The target was a bacterial TIGR04076 family protein.

Target sequence: MEMKNLKVEVKKIIKRCGAKHQAGDYFFVKGKGKIQIPDNKEFCMYAISSLMPFLTGKQREDDLPDDDWIPETVELCCPNPDGVLFSITSL

Starting minibinder, 86 residues: SREIELARRAVSKAAKAFLRAKDDKPKFRRGAIEFARALVNQYRAHGGTSTALRNLNIAYIQQAIQLLAIRGVDVRQAERILRQLQ

Modelled complex:
Amino acid sequence: MEMKNLKVEVKKIIKRCGAKHQAGDYFFVKGKGKIQIPDNKEFCMYAISSLMPFLTGKQREDDLPDDDWIPETVELCCPNPDGVLFSITSL
Amino acid sequence: SREIELARRAVSKAAKAFLRAKDDKPKFRRGAIEFARALVNQYRAHGGTSTALRNLNIAYIQQAIQLLAIRGVDVRQAERILRQLQ
Repeated sequence: MEMKNLKVEVKKIIKRCGAKHQAGDYFFVKGKGKIQIPDNKEFCMYAISSLMPFLTGKQREDDLPDDDWIPETVELCCPNPDGVLFSITSL
Repeated sequence: SREIELARRAVSKAAKAFLRAKDDKPKFRRGAIEFARALVNQYRAHGGTSTALRNLNIAYIQQAIQLLAIRGVDVRQAERILRQLQ
């Protein structure tokens, strides 16, 4: 079983982000579910929490059929409808 | 098996509808409910004995419920479905 590393990046602010994120802010998911945020940077706890169930599946996407929803899903919104659109890229 | 594959396809179809509904609240609600039902059915199609699958599908339904609640959409039907796994 191969675990992909992921980059989670703020692609777009829809209206306003309470955590003051800007497009381009990012974190990595490495190894077995380890989160790495760039030095001296912060990332919204609620965004990370809401993405976690998906991220565990995304790291293992090669084990899924190509027509599954996870391999083709590369964008997700945060729970705040006015907030953030994330891109999720396999590295 | 055929039942497992049909369940996977149902989950994927509902997930795509749910995640792609954007600002359309009725479509978002329908997709979220279908997603929750498909996840329960998927667990059962796998024999209803995998703790890992059960816990994962609980987490997915909880995420869907959070998204419904944030958007002011009634969560009661999705919560009822979640209880079938709990």

All structures and binding outcomes described here are computational predictions, and none has been measured.

The first round, Ser12→Tyr in the binder's helix 1, gave a predicted loss. Serine had rested against the target's Asp68 and Trp69, hydrogen bonding to Asp68 and to the Trp69 backbone. The variant could not be placed reliably, perhaps because a ring was too bulky for so close an approach.

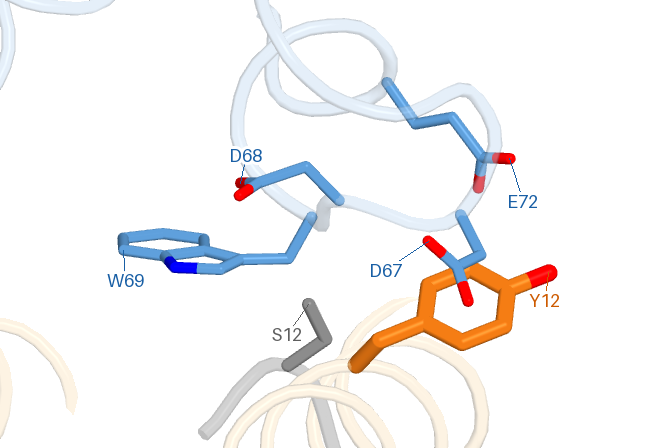
Ser12→Tyr, with the old side chain gray, the new one orange, and target Asp67, Asp68, Trp69 and Glu72 blue. Each close-up shows one of several predicted models, with close polar atoms joined by dashes; the text follows the consensus of the predictions, so the two can differ.

Tyr60→Ile, in helix 3, ranked worse than the parent sequence. Tyrosine had lain against the target's Pro53 and Trp69 and hydrogen bonded to the Pro53 backbone. Isoleucine offered neither ring nor hydroxyl, which may explain why no dependable complex emerged.

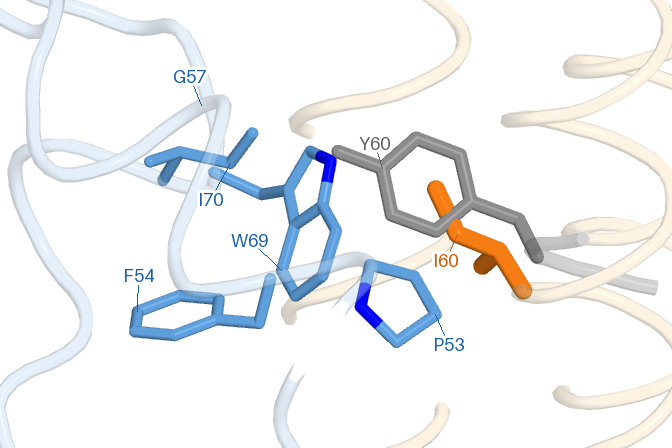
Tyr60→Ile beside target Pro53, Phe54 and Trp69.

Arg8→His, in helix 1, was predicted to bind worse. Arginine had touched the target's Pro65 and formed salt bridges with Asp67 and Asp68. The variant's placement was uncertain, but a shorter, mostly neutral histidine seemed a poor partner for that acidic loop.

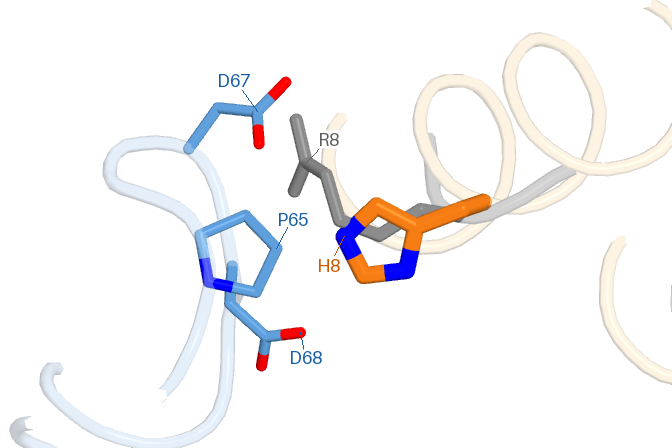
Arg8→His with target Pro65, Asp67 and Asp68.

The calculation disfavored Ala15→Glu, also in helix 1. The alanine methyl had sat against the target's Trp69. Glutamate would have brought bulk and charge up to that indole ring, a plausible reason why the variant found no settled position.

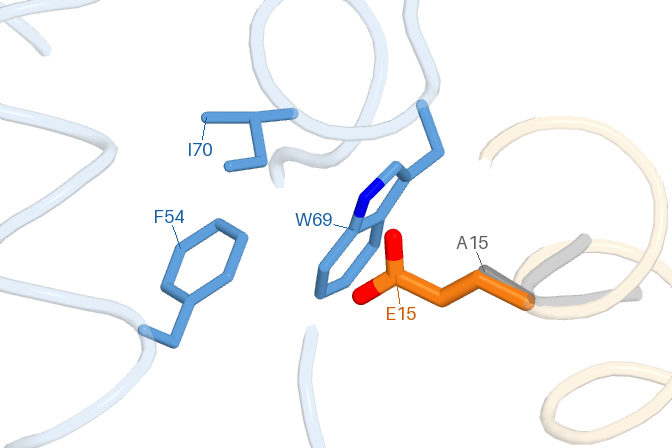
Ala15→Glu laid onto the parent's pose, near target Phe54, Trp69 and Ile70.

With Arg8→Tyr, the design was expected to be a weaker binder, and its binding mode was unresolved. Like histidine, tyrosine could in principle lie against the target's Pro65, so the two results suggested that arginine's charge and reach toward the aspartates mattered more.

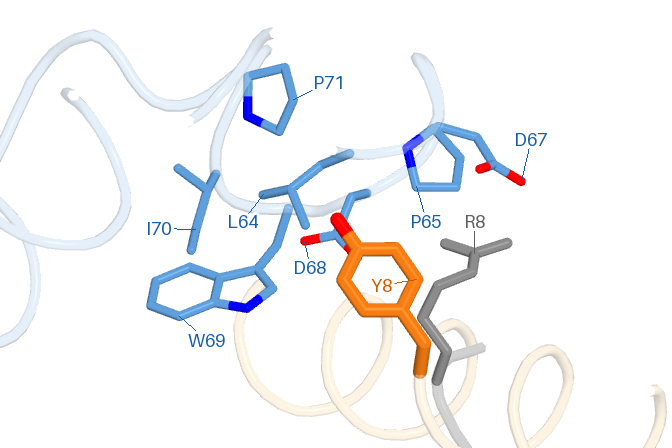
Arg8→Tyr overlaid on the parent's pose, with target residues including Pro65, Asp67 and Asp68.

Arg20→Asn, further along helix 1, ranked about level with the parent sequence and was not kept. The salt bridge to the target's Glu72 disappeared and asparagine found no lasting partner, while the binder's Gln63 gained packing against target Ser50. The bridge was apparently dispensable, or its loss was offset.

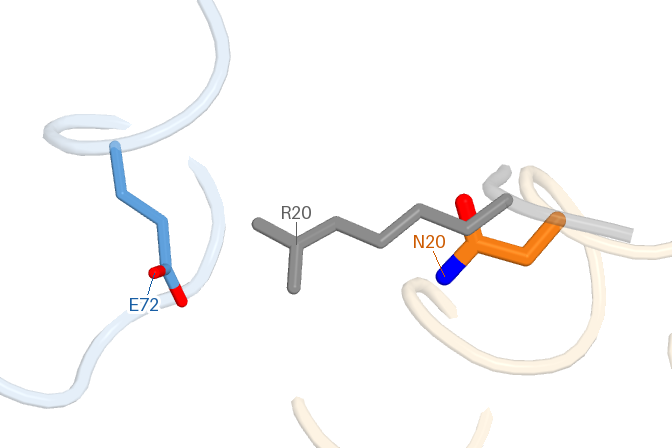
Arg20→Asn and target Glu72.

Tyr60→Gln produced a predicted loss, with no trustworthy arrangement of the two chains. Glutamine could donate a hydrogen bond but had no aromatic face for the target's Pro53 and Trp69. Together with the isoleucine result, this suggested that neither polarity nor hydrophobicity alone could stand in for tyrosine.

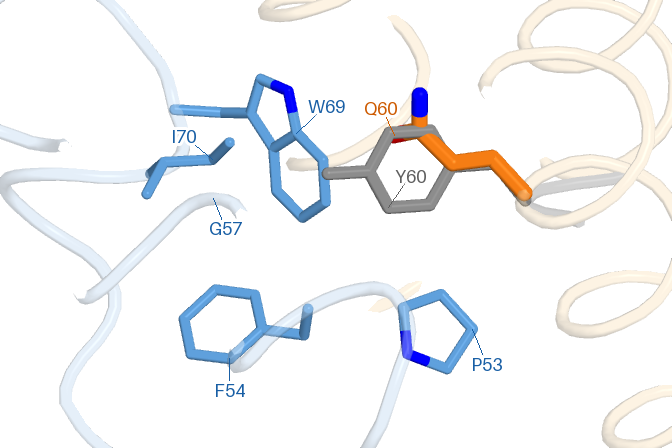
Tyr60→Gln placed on the parent's pose, near target Pro53, Phe54 and Trp69.

Ser12→Ile was disfavored by the calculation. The replacement removed the hydroxyl available to the target's Asp68 and Trp69 backbone and put a branched hydrocarbon in its place. The complex was poorly defined, so crowding and lost hydrogen bonds both remained possible causes.

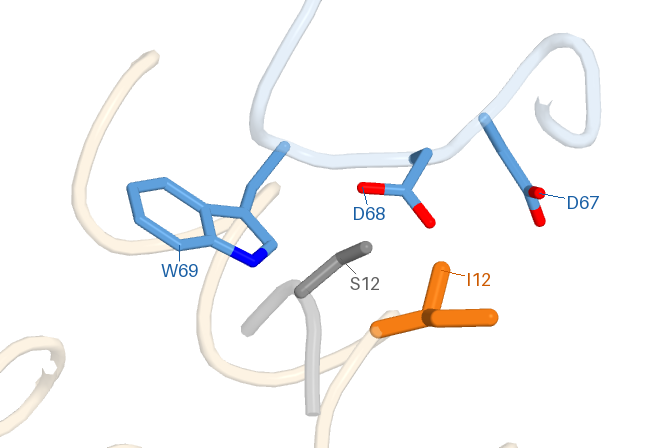
Ser12→Ile next to target Asp67, Asp68 and Trp69.

Gln63→Ile, in helix 3, left predicted binding essentially unchanged. Glutamine's hydrogen bond to the backbone of target Ser50 gave way to nonpolar contact with Pro53. The trade appeared to be even, and the parent sequence kept its glutamine.

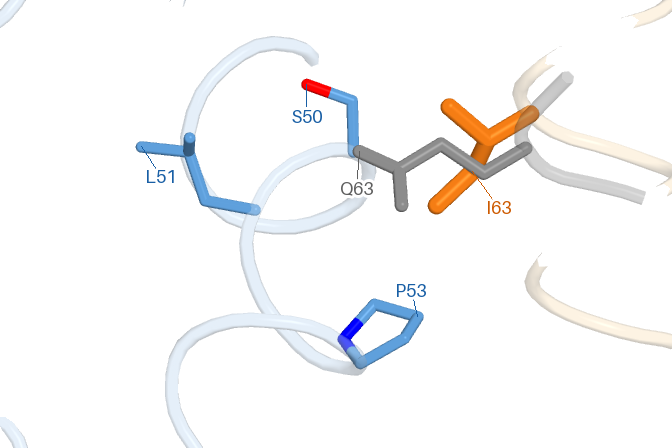
Gln63→Ile with target Ser50, Leu51 and Pro53.

Ser12→Lys ranked worse. A positive charge might have suited the target's nearby Asp67 and Asp68, yet no reliable complex was obtained. Aromatic, aliphatic and cationic replacements had now all fallen short of serine, pointing to a site with room for only a small side chain.

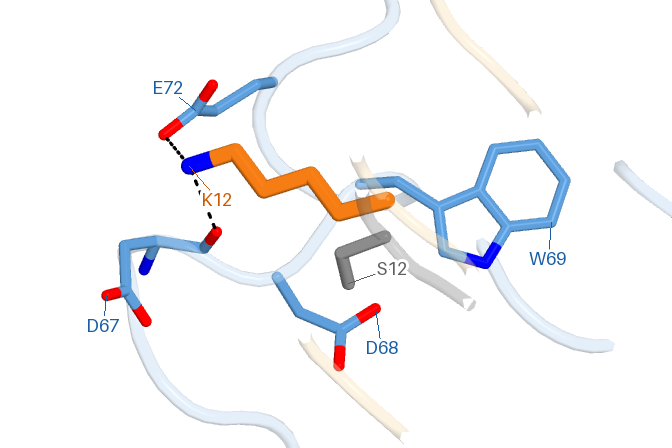
Ser12→Lys among target Asp67, Asp68, Trp69 and Glu72.

Ala15→Gly gave a large predicted gain and was carried into the parent sequence. Without its methyl, position 15 only grazed the target's Trp69, and the binder shifted. Its Leu19 gained contact with target Glu72, and its Gln63 settled against target Phe54 and Leu76. The binder's Arg8 lost the salt bridge to Asp68 and its Ser12 lost the bond to the Trp69 backbone, while its Glu5 no longer sat near the like-charged Asp67 of the target. Removing the methyl probably made room for Trp69 and let the helices seat differently, a reading consistent with the loss for the larger glutamate.

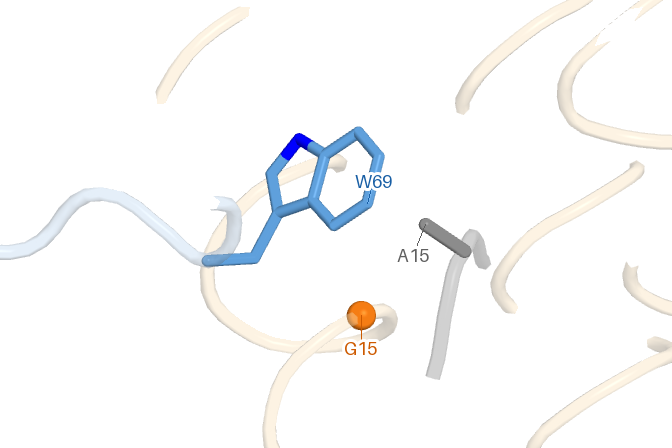
Ala15→Gly beside target Trp69.

Leu67→Tyr, in helix 3, was predicted to bind far worse than the new parent sequence. Leucine had rested on Cys77, in a strand of the target. The variant had no well-defined placement, possibly because the longer, rigid phenol did not fit against that strand.

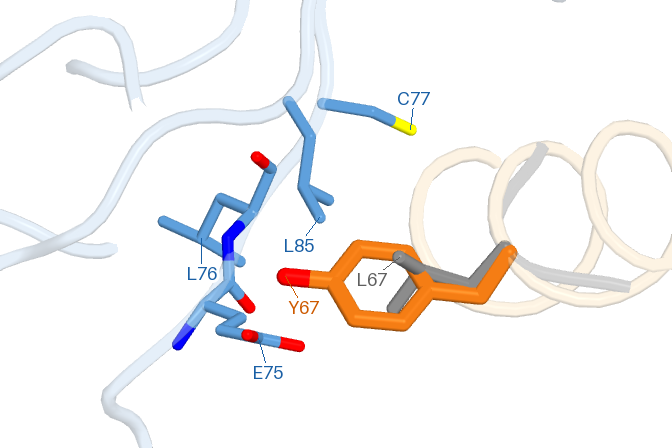
Leu67→Tyr superimposed on the parent's pose, with target Glu75, Leu76, Cys77 and Leu85.

A large predicted loss followed Gln63→Asn. Glutamine had packed against the target's Phe54 and Leu76 and, in the shifted pose, hydrogen bonded to the Cys77 backbone. Asparagine kept that bond and the Leu76 contact but, one methylene shorter, missed Phe54. Side-chain length therefore seemed important here.

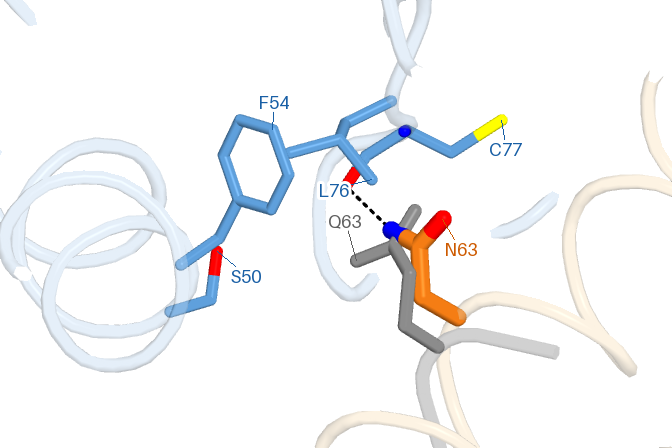
Gln63→Asn with target Ser50, Phe54, Leu76 and Cys77.

Ile70→Glu, in the binder's helix 3, was strongly disfavored. Isoleucine had covered the target's Cys77 and Pro81. Glutamate kept Cys77, exchanged Pro81 for Ile14 and formed a salt bridge with Lys12, while the binder's Leu19 picked up target Thr73. These additions apparently did not repay the cost of putting a carboxylate on a largely nonpolar patch.

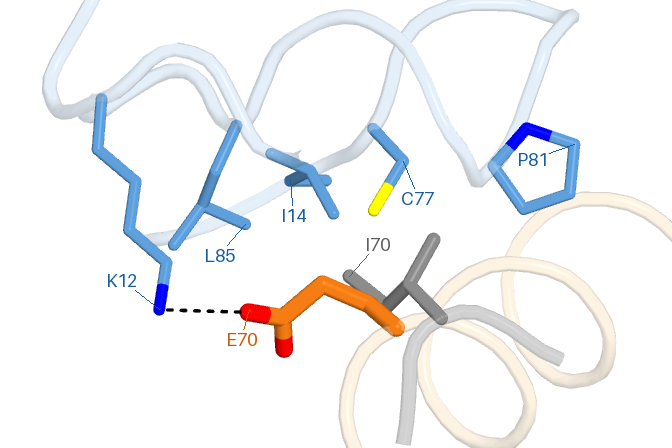
Ile70→Glu among target Lys12, Ile14, Cys77, Pro81 and Leu85.

The Tyr60→Met variant was expected to be a much weaker binder. Methionine preserved packing with the target's Phe54 and Trp69 but neither touched Pro53 nor bonded to its backbone. Elsewhere, the binder's Gln63 lost target Phe54, and helix 1 rearranged its contacts, with Arg8 regaining the bridge to target Asp68. As with isoleucine and glutamine, the likely deficit was tyrosine's combination of ring and hydroxyl.

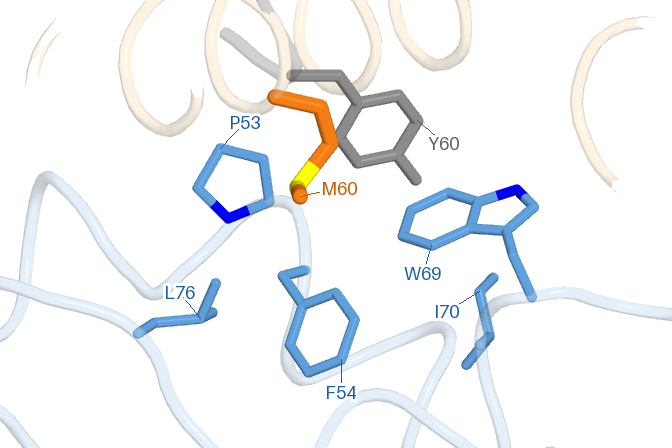
Tyr60→Met near target Pro53, Phe54, Trp69 and Leu76.

Gln63→Asp ranked far worse. Aspartate still met the target's Leu76, but the Phe54 contact and the Cys77 backbone bond were gone. The binder's Tyr60 also let go of target Pro53, and its Leu67 of Cys77, although its Leu19 and Gln66 gained contacts with Thr73 and Cys77, respectively. Aspartate shared asparagine's short reach and lacked an amide donor, which may have unsettled helix 3.

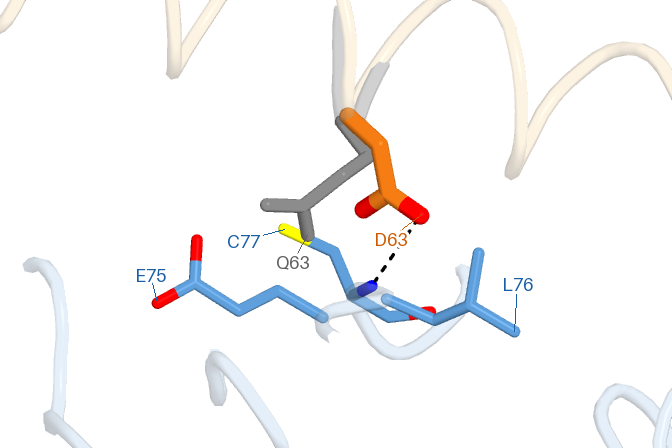
Gln63→Asp, with the old binder laid onto the new pose beside target Glu75, Leu76 and Cys77.

Gln66→Asn, in helix 3, was predicted to bind better and was kept. Glutamine had leaned on the target's Pro79 and hydrogen bonded to its backbone, whereas asparagine only brushed Cys77, Cys78 and Pro79. The binder's Leu67 gained contact with target Leu76. The shorter side chain may have let its neighbor settle onto the strand, though the contacts at position 66 did not themselves explain the gain.

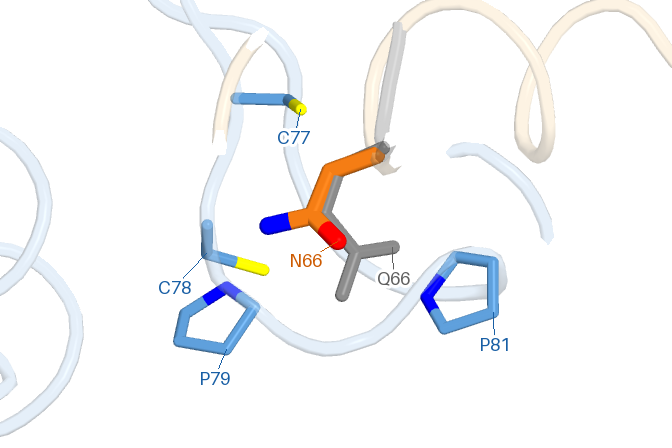
Gln66→Asn with target Cys77, Cys78, Pro79 and Pro81.

The best design overall carried Ala15→Gly/Gln66→Asn and ranked far better than the start.

Final sequence: SREIELARRAVSKAGKAFLRAKDDKPKFRRGAIEFARALVNQYRAHGGTSTALRNLNIAYIQQAINLLAIRGVDVRQAERILRQLQ

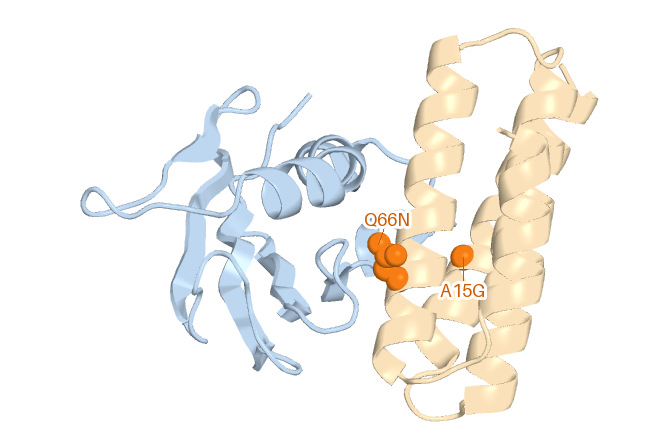
The whole final complex, with the target pale blue, the binder pale orange, and the Ala15→Gly/Gln66→Asn replacements as orange spheres.

Taken together, the predictions favored a binder that accommodated the target's Trp69 and covered the neighboring nonpolar surface with helix 3. On helix 1, they preferred glycine at position 15, a small serine at 12, and a long, cationic arginine at 8 facing the target's acidic loop. On helix 3, they favored Tyr60 for packing against target Pro53, Phe54 and Trp69 and bonding to the Pro53 backbone. In the final pose, binder position 63 was best served by glutamine, long enough to span target Phe54, Leu76 and the Cys77 backbone. The binder's aliphatic Leu67 and Ile70 suited the patch around target Cys77, and asparagine outranked glutamine at position 66.

The binder's Arg20 could be exchanged for asparagine at little predicted cost. The calculations argued against larger side chains at binder positions 12 and 15, rings at 8 and 67, nonaromatic residues at 60, shorter polar residues at 63, and an acid at 70, even one that made a new salt bridge.